# Substitutions in a nanobody against a ribosomal subunit interface protein

Target, the ribosomal subunit interface protein from Rhodobacterales: MEAKMNIKVTGRNLKIGQCLISYVEHQLAQVSNKYLLKPVTARITFSKEKYEYKCEASLHLSSGLTANCAGTANQIYTCYQQSITRLDKILRRHKRKMKNHHNSREVLDV

Starting nanobody, numbered sequentially like the target: QVQLVESGGGLVQAGGSLRLSCTASGYTDGIIRMAWYRQAPGKERELVAAISKGGSPQYADSVKGRFTISRDNTKNTVSLQMDSLKPEDTAVYYCNALLKEGDEYEYWIFWGQGTQVTVSS

This is the structural model for those sequences.
């Protein structure tokens, strides 16, 4: 169970430090390990417009799937946390589709 | 882009020594930090040692005085000399690189595939 992936972290006119970069990697590894997926690369872009941070996240899996999401908040760690929460939902949906593929239909949760 | 290749792992008796090596290839000019992490079965990955481009080392408390990290910037190679090995040092050891790319705040994190170190009593 390893979630080693290459990660690009970009700040667009925004200084980002090694503490944030480490946090980004750690959270991505946790989400990817949760679903036993084999990620290849991730791209995380932070930007700021006046009073709001934006975090765009893209995760590419060895299966060829690419998951894209974004988050916004007035604090940089919070906007990343929103992105990671949305990424988690995307990966959960993908994992459930793979699990139920043989049944020809999916029974949705209530 | 950047590939990290580890070598030097293996089986060694307690009290023995191993030297790990990791070579970075590809577009390596921007590497600002290289590190060794390890992960034992059932445990979280932990930092063992890191070295900046300027040569400043950092060590986990559990390995201070026993392990030495060094970097050859001309060959983009980092080595971990592991002396006085203990059974608790048994783990897969991973090379890690932090690369700053371009004129903006663009960073890559790269990992090697890992090398097994096993210390028998």
């Amino acid at each position: 169970m390893e979630a080693k992936m290459n990660i690009k972290v970009t700040g667009r006119n925004l200084k980002i430090g090694q503490c944030l970069i480490s946090y980004v990697e750690h959270q991505l590894a946790q989400v990817s390990n949760k679903y036993l997926l084999k990620p290849v690369t991730a791209r995380i872009t932070f930007s700021k417009e006046k009073y709001e941070y934006k975090c765009e996240a893209s995760l590419h899996l060895s299966s060829g799937l690419t998951a894209n999401c974004a988050g916004t908040a007035n604090q940089i760690y919070t906007c990343y946390q929103q992105s990671i929460t949305r990424l988690d939902k995307i990966l959960r949906r993908h994992k459930r589709k793979m699990k139920n593929h043989h049944n020809s239909r999916e029974v949705l949760d209530v | 882009q950047v590939q990290l290749v580890e070598s030097g792992g293996g089986l060694v008796q307690a009290g023995g020594s191993l030297r790990l090596s990791c070579t970075a290839s590809g577009y390596t000019d921007g590497i600002i930090r290289m590190a060794w992490y390890r992960q034992a079965p059932g445990k979280e990955r932990e930092l063992v040692a890191a070295i900046s481009k300027g040569g400043s080392p950092q060590y986990a408390d559990s390995v201070k005085g026993r392990f030495t990290i060094s970097r050859d910037n001309t060959k983009n190679t980092v080595s971990l000399q592991m002396d006085s090995l203990k059974p608790e040092d048994t783990a897969v050891y991973y090379c890690n690189a932090l690369l700053k790319e371009g004129d903006e705040y663009e960073y890559w994190i790269f990992w090697g595939q890992g090398t097994q170190v096993t210390v028998s009593s």

All structures and binding outcomes below were computed, and none was measured.

## 1. Positions 104 and 105

The variant changing glutamate 104 to glycine and tyrosine 105 to asparagine, both in the binder's CDR3 loop, was predicted to bind about as well as the starting design. Glu104 had only grazed the target. Asn105 kept the main-chain hydrogen bond to target Gly11 and traded the ring's packing against Leu14 and Lys15 for a hydrogen bond to the Leu14 backbone. Binder Tyr107 also gained one to the backbone of target Ile16, so polar contacts may have offset the lost packing. The starting design remained the template, the best design so far and the basis for the next variant.

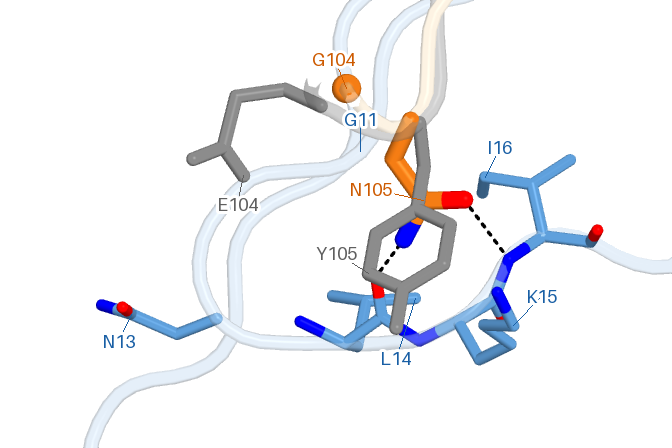
Tyrosine 105 to asparagine and glutamate 104 to glycine near target Gly11, Asn13, Leu14, Lys15 and Ile16, with old side chains gray, new ones orange and target residues blue. Throughout, dashed lines are the polar contacts of just the one model drawn; some don't hold up in repeat predictions, and the text doesn't count them.

## 2. Positions 105 and 108

Changing tyrosine 105 to phenylalanine and tryptophan 108 to tyrosine gave a variant that underperformed the template in predicted binding. Phe105 preserved the contacts of Tyr105. Trp108, however, had covered target Asn6, Ile7, Lys8 and Arg43, whereas the smaller Tyr108 engaged only Lys8, through packing and a hydrogen bond. Binder Glu101 also lost its salt bridge to that lysine. The reduced coverage at 108 was the likelier cause.

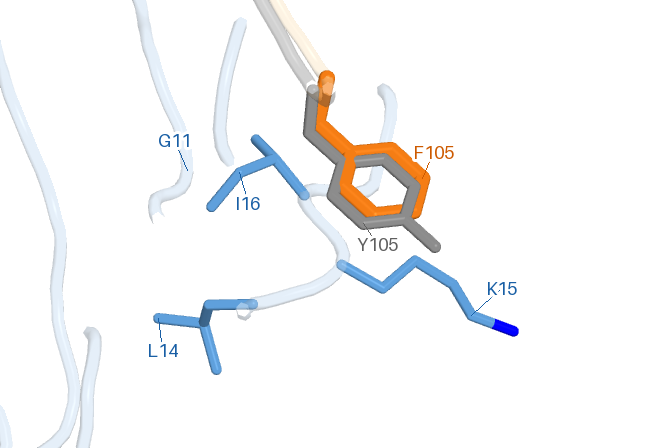
Tyrosine 105 to phenylalanine beside target Gly11, Leu14, Lys15 and Ile16.

## 3. Positions 33 and 109

After arginine 33 was changed to phenylalanine and isoleucine 109 to serine, the binder was predicted to hold the target far more loosely, and no reliable complex emerged. Arg33, in CDR1, had merely brushed target Gln18. Ile109 had paired its backbone with target Ile7 while packing against that strand residue and the helix residues Ile21 and Glu25. A small, polar serine probably could not fill this largely hydrophobic site.

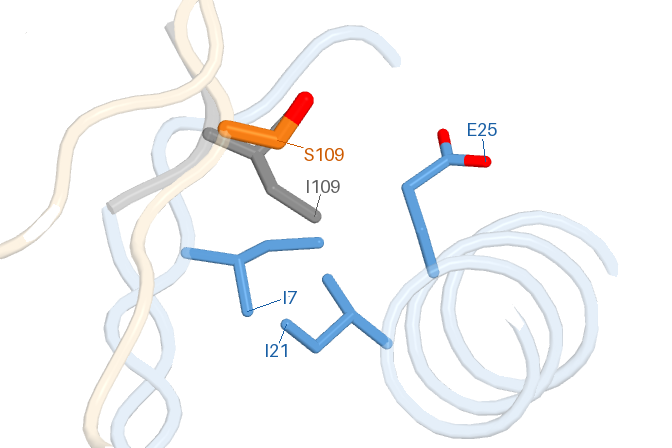
Isoleucine 109 to serine, overlaid on the template's pose, with target Ile7, Ile21 and Glu25.

## 4. Positions 108 and 109

With tryptophan 108 changed to leucine and isoleucine 109 to glutamine, predicted binding weakened sharply, leaving no trustworthy pose. Neighboring side chains in an extended strand point in opposite directions, so this pair altered two surfaces. Leucine offered less area to the target's strand face, and glutamine brought a polar amide toward target Ile7 and Ile21. Either could have been responsible.

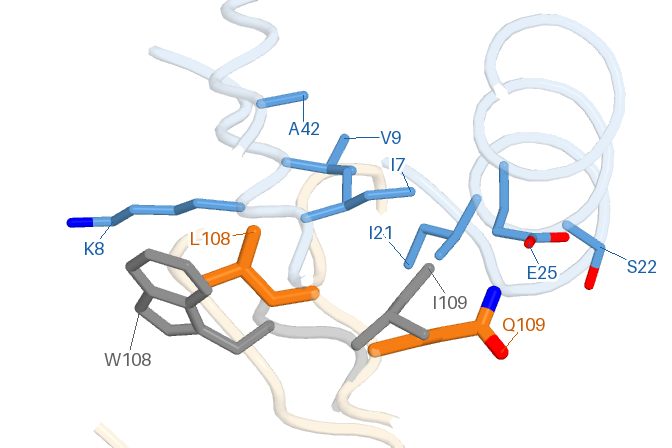
Tryptophan 108 to leucine and isoleucine 109 to glutamine, overlaid on the template's pose, near target Ile7, Lys8, Ile21 and Glu25.

## 5. Positions 98 and 109

In the variant changing leucine 98 to valine and isoleucine 109 to asparagine, the modelled interaction was greatly weakened, and the binder could not be placed with confidence. Leu98, in CDR3, had rested on target Gln18 and Ile21, sharing the latter with binder Ile109. Shortening one side chain and making the other polar plausibly stripped hydrophobic cover from the helix.

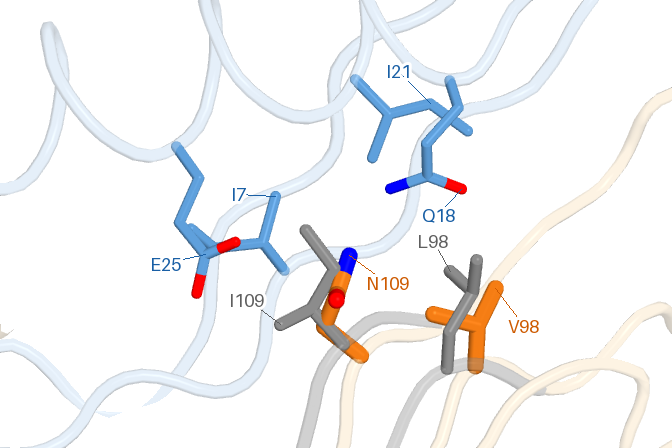
Isoleucine 109 to asparagine and leucine 98 to valine near target Ile7, Gln18, Ile21 and Glu25.

## 6. Positions 33 and 105

When the binder carried arginine 33 to histidine and tyrosine 105 to threonine, its expected affinity held steady. His33 made no lasting contact, and Thr105 retained only the backbone bond to target Gly11. The salt bridge from binder Glu101 disappeared, but binder Glu104 and Tyr107 both gained hydrogen bonds to the main chain of target Ile16. Again, new bonds seemed to compensate for a missing ring. The template was unchanged.

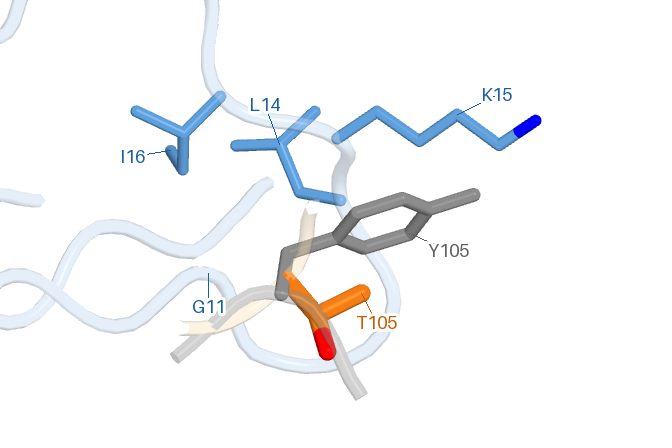
Tyrosine 105 to threonine beside target Gly11, Leu14, Lys15 and Ile16.

## 7. Position 98

The leucine 98 to phenylalanine variant was a weaker predicted binder than the template. The ring still packed against target Ile21 but lost leucine's contact with Gln18. Because this substitution came alone, it suggested that shape mattered here: a rigid aromatic group suited the helix surface less well than a branched aliphatic one.

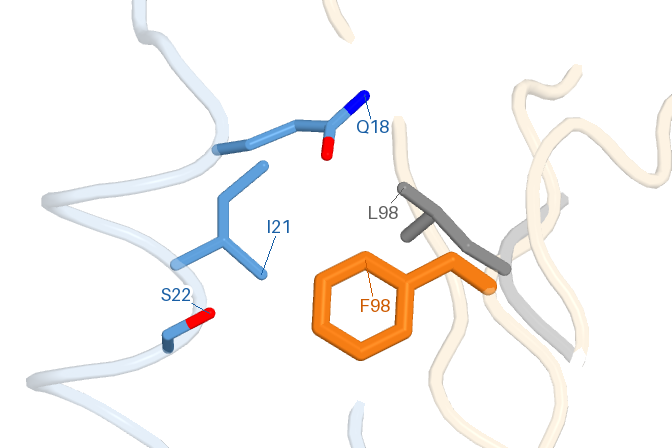
Leucine 98 to phenylalanine against target Gln18, Ile21 and Ser22.

## 8. Positions 101 and 110

Changing glutamate 101 to glutamine and phenylalanine 110 to glutamine roughly matched the template in predicted binding, without displacing it. Neutral Gln101 gave up the salt bridge to target Lys8, while Gln110 both packed against and hydrogen-bonded to target Asn6. In the binder's framework, Trp111 gained a bond to the backbone of target Met5 and Arg45 lost its salt bridge to target Glu25. Some packing by binder Glu106 and Trp108 also lapsed. Neither salt bridge appeared indispensable.

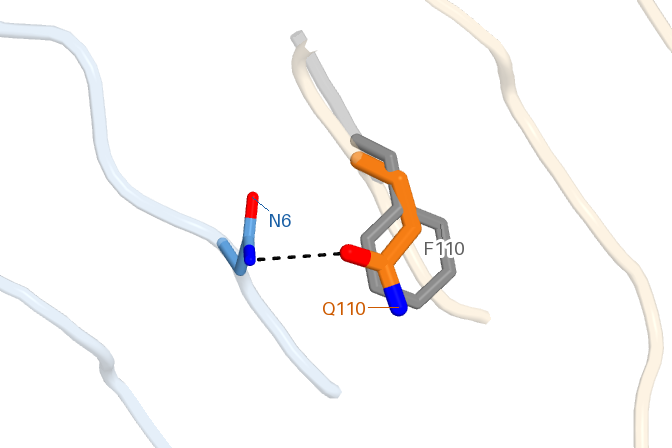
Phenylalanine 110 to glutamine beside target Asn6.

## 9. Positions 105 and 107

After tyrosine 105 and tyrosine 107 were each changed to glutamine, the predicted hold on the target was much looser, with no dependable bound structure. Tyr107 had paired its backbone with target Val9 and laid its ring against Ile16 and Ile21. Since position 105 had already accepted polar residues, losing this ring from a hydrophobic patch was the more probable cause.

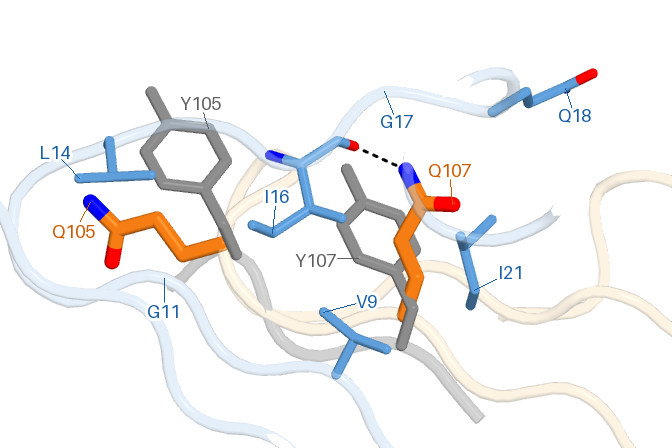
Tyrosines 107 and 105 to glutamine near target Val9, Gly11, Leu14, Ile16 and Ile21.

## 10. Positions 106 and 107

With glutamate 106 changed to proline and tyrosine 107 to glycine, computed binding weakened severely, and no convincing pose was found. Glu106 had lain against target Lys8 and Thr10. Proline restricts backbone geometry, while glycine adds flexibility and has no side chain to pack. Together they probably disrupted the strand pairing and uncovered target Ile16 and Ile21.

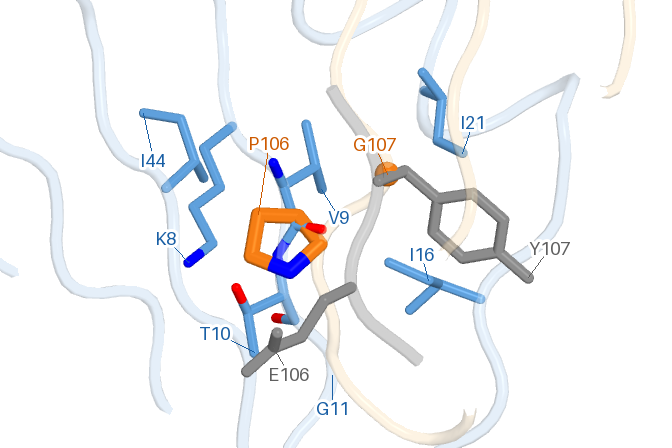
Glutamate 106 to proline and tyrosine 107 to glycine, overlaid on the template's pose, near target Lys8, Val9, Thr10, Ile16 and Ile21.

## 11. Positions 105 and 107

In the variant changing tyrosine 105 to tryptophan and tyrosine 107 to phenylalanine, the predicted interaction was strengthened. Both residues kept their backbone bonds and packing partners, so the contacts alone did not explain the gain. The larger indole may have covered target Leu14 and Lys15 more fully, and a ring without a hydroxyl may have better suited target Ile16 and Ile21. This variant became the template, carrying both substitutions forward.

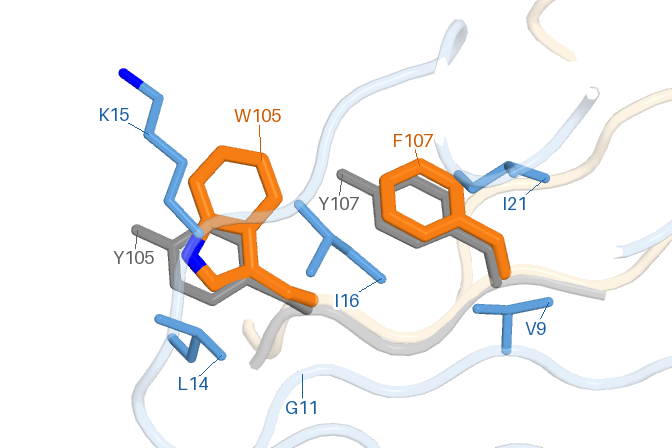
Tyrosine 105 to tryptophan and tyrosine 107 to phenylalanine near target Val9, Gly11, Leu14, Lys15, Ile16 and Ile21.

## 12. Position 109

When the binder carried isoleucine 109 to alanine, its expected affinity fell steeply, and no reliable complex was obtained. Alanine is nonpolar and can form the same backbone bonds, but its methyl group cannot span target Ile7, Ile21 and Glu25. This single substitution pointed to a need for hydrophobic bulk, consistent with the earlier serine, glutamine and asparagine variants.

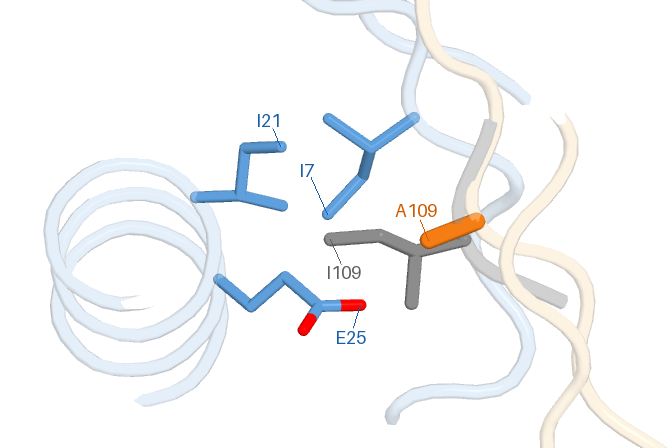
Isoleucine 109 to alanine with target Ile7, Ile21 and Glu25.

## 13. Positions 98 and 108

The variant changing leucine 98 to valine and tryptophan 108 to arginine was predicted to be a far weaker binder, with no well-defined pose. In this template, Leu98 had touched target Gln18, and Trp108 had covered target Asn6, Ile7 and Lys8. Arginine replaced a broad ring with a positive charge near target Lys8 and Arg43, which may have caused repulsion. The shorter valine could also have contributed.

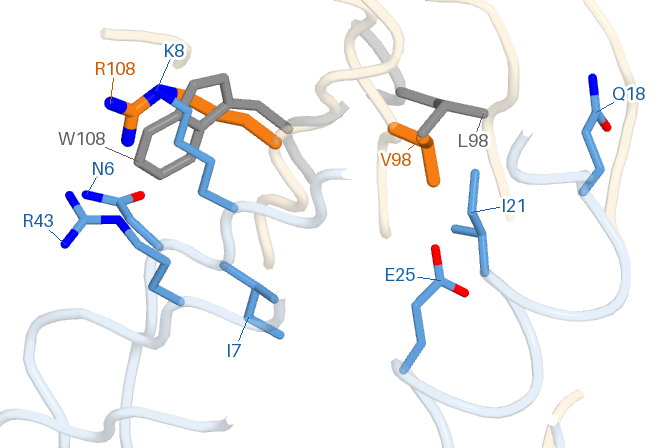
Tryptophan 108 to arginine and leucine 98 to valine near target Asn6, Ile7, Lys8, Gln18, Ile21 and Arg43.

## 14. Position 33

Changing arginine 33 to asparagine about equalled the template in predicted binding and was not carried forward. Asn33 formed a hydrogen bond with target Gln18, which arginine had only skimmed, while binder Trp111 lost one to target Glu25. Peripheral hydrogen bonds often add little, because water can satisfy the same groups.

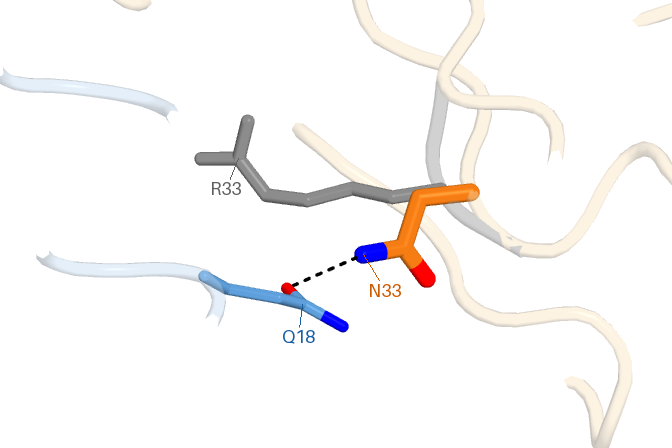
Arginine 33 to asparagine beside target Gln18.

## 15. Positions 32 and 109

After isoleucine 32 was changed to leucine and isoleucine 109 to glutamine, the modelled grip on the target was far looser, and the binder's placement became uncertain. Ile32, in CDR1, had made only glancing contact with target Gln18, and its replacement was conservative. The likelier cause was again the removal of Ile109 from between the target's strand and helix.

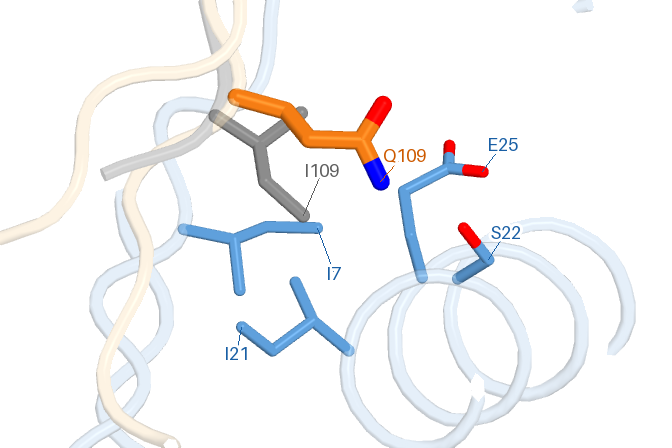
Isoleucine 109 to glutamine, overlaid on the template's pose, with target Ile7, Ile21, Ser22 and Glu25.

## 16. Positions 54 and 103

With glycine 54 changed to serine in CDR2 and aspartate 103 to glycine in CDR3, predicted binding improved. Neither position touched the target consistently before or after, so contacts offered no explanation. Gly103 might have eased the turn leading into the binder's paired strand, but the two effects were not separated. Both substitutions entered the template.

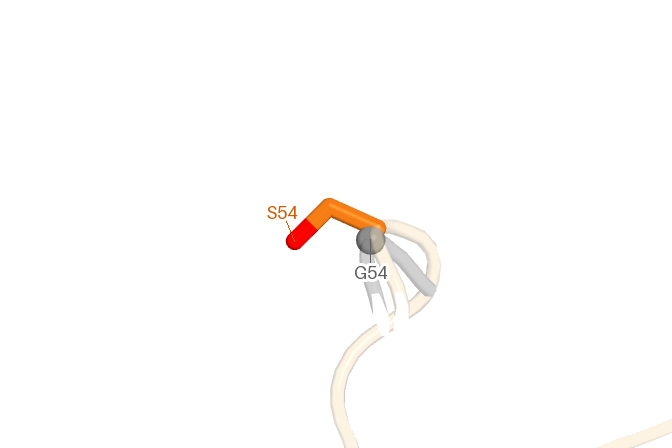
Glycine 54 to serine, with no target residue close enough to be drawn.

## 17. Positions 107 and 110

In the variant changing phenylalanine 107 to tryptophan and phenylalanine 110 to glycine, the computed interaction was greatly weakened. Trp107 kept the old contacts, reached target Gly17 and Gln18, and hydrogen-bonded to the Ile16 backbone. Gly110, however, scarcely met target Asn6. Among other shifts, binder Trp105 lost its packing on target Leu14, and binder Arg45 exchanged its salt bridge to target Glu25 for a bond to the Ala3 backbone. The indole may have crowded the site, or glycine may have loosened the strand.

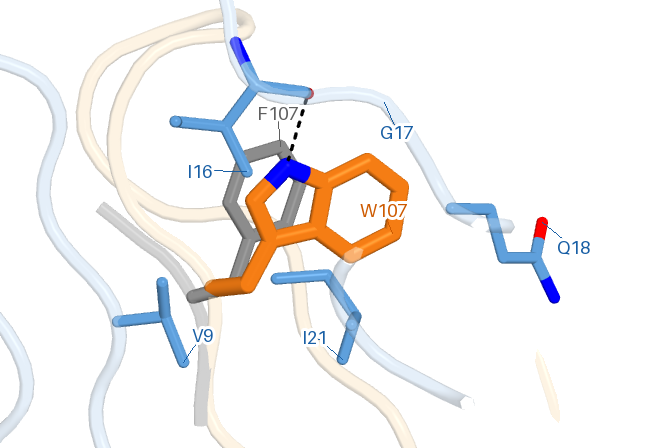
Phenylalanine 107 to tryptophan near target Val9, Ile16, Gly17, Gln18 and Ile21.

## 18. Positions 105 and 107

When the binder carried tryptophan 105 to aspartate and phenylalanine 107 to tyrosine, its expected affinity dropped markedly. Tyr107 restored the starting residue and kept the same contacts as phenylalanine. Asp105 retained the backbone bond to target Gly11 but lost all packing on Gly11, Leu14, Lys15 and Ile16. Asparagine and threonine had shed packing without a net penalty in an earlier template, so the cost of desolvating a charge, or the absence of compensating bonds, may have mattered too.

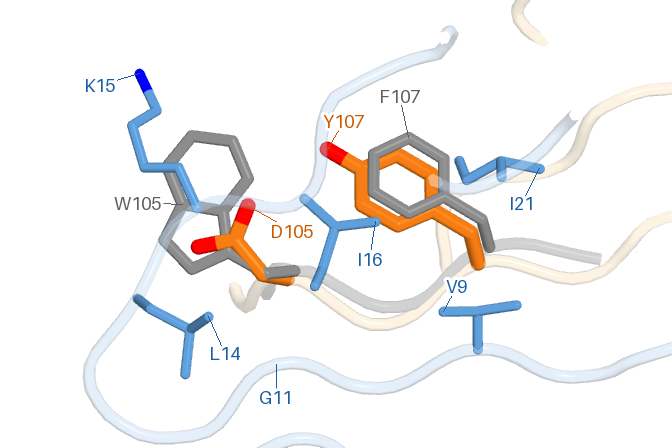
Tryptophan 105 to aspartate and phenylalanine 107 to tyrosine near target Val9, Gly11, Leu14, Lys15, Ile16 and Ile21.

## 19. Position 110

The phenylalanine 110 to leucine variant was a stronger predicted binder and became the template. Both side chains packed against target Asn6, leaving the gain unexplained by contacts. The smaller leucine may have fitted more comfortably, and the earlier glutamine variant had also suggested that no ring was needed here.

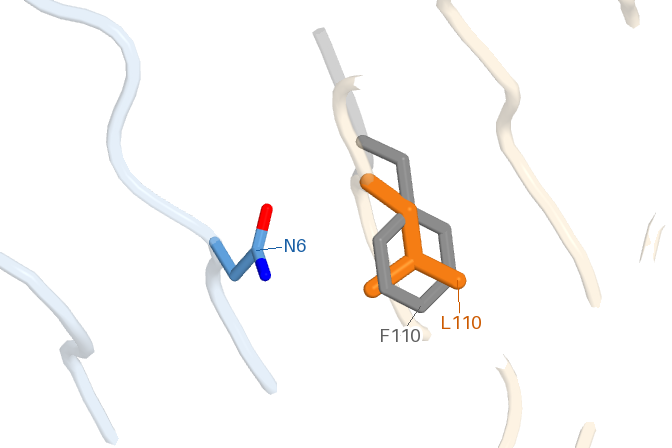
Phenylalanine 110 to leucine beside target Asn6.

## What the predictions favored

The best design overall carried Ser54, Gly103, Trp105, Phe107 and Leu110. It was predicted to bind far better than the starting nanobody, with a confidently modelled interface.

Final sequence: QVQLVESGGGLVQAGGSLRLSCTASGYTDGIIRMAWYRQAPGKERELVAAISKSGSPQYADSVKGRFTISRDNTKNTVSLQMDSLKPEDTAVYYCNALLKEGGEWEFWILWGQGTQVTVSS

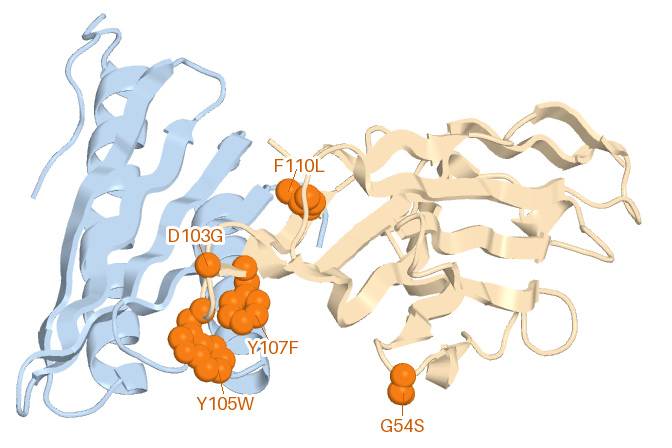
The final complex, with the target pale blue, the binder pale orange and side chains that differ from the start shown as orange spheres.

The predictions favored a CDR3 that paired as a strand with the target, joining the backbones of binder residues 105, 107 and 109 to target Gly11, Val9 and Ile7. On the side facing the target's helix and loop, they favored isoleucine at 109, an aromatic ring at 107 and leucine at 98, all converging on target Ile21. The best combination set Phe107 beside Trp105, which covered target Leu14, Lys15 and Ile16, although neutral polar residues could be tolerated at 105.

On the other side, the models favored the broad ring of binder Trp108 over target Asn6, Lys8 and Arg43, with leucine at 110 against Asn6. Binder Glu101 and Glu106 formed salt bridges to target Lys8 in the final model, though the Glu101 bridge had appeared dispensable. Framework residues Arg45, Tyr94 and Trp111 lay against the target's N-terminal segment and were never varied.

The clearest changes to avoid were shrinking Ile109 and placing phenylalanine at 98. Evidence from paired substitutions also argued against polar residues at 109, loss of the ring at 107, replacement of Trp108 and aspartate at 105, and more tentatively against proline or glycine within the paired strand.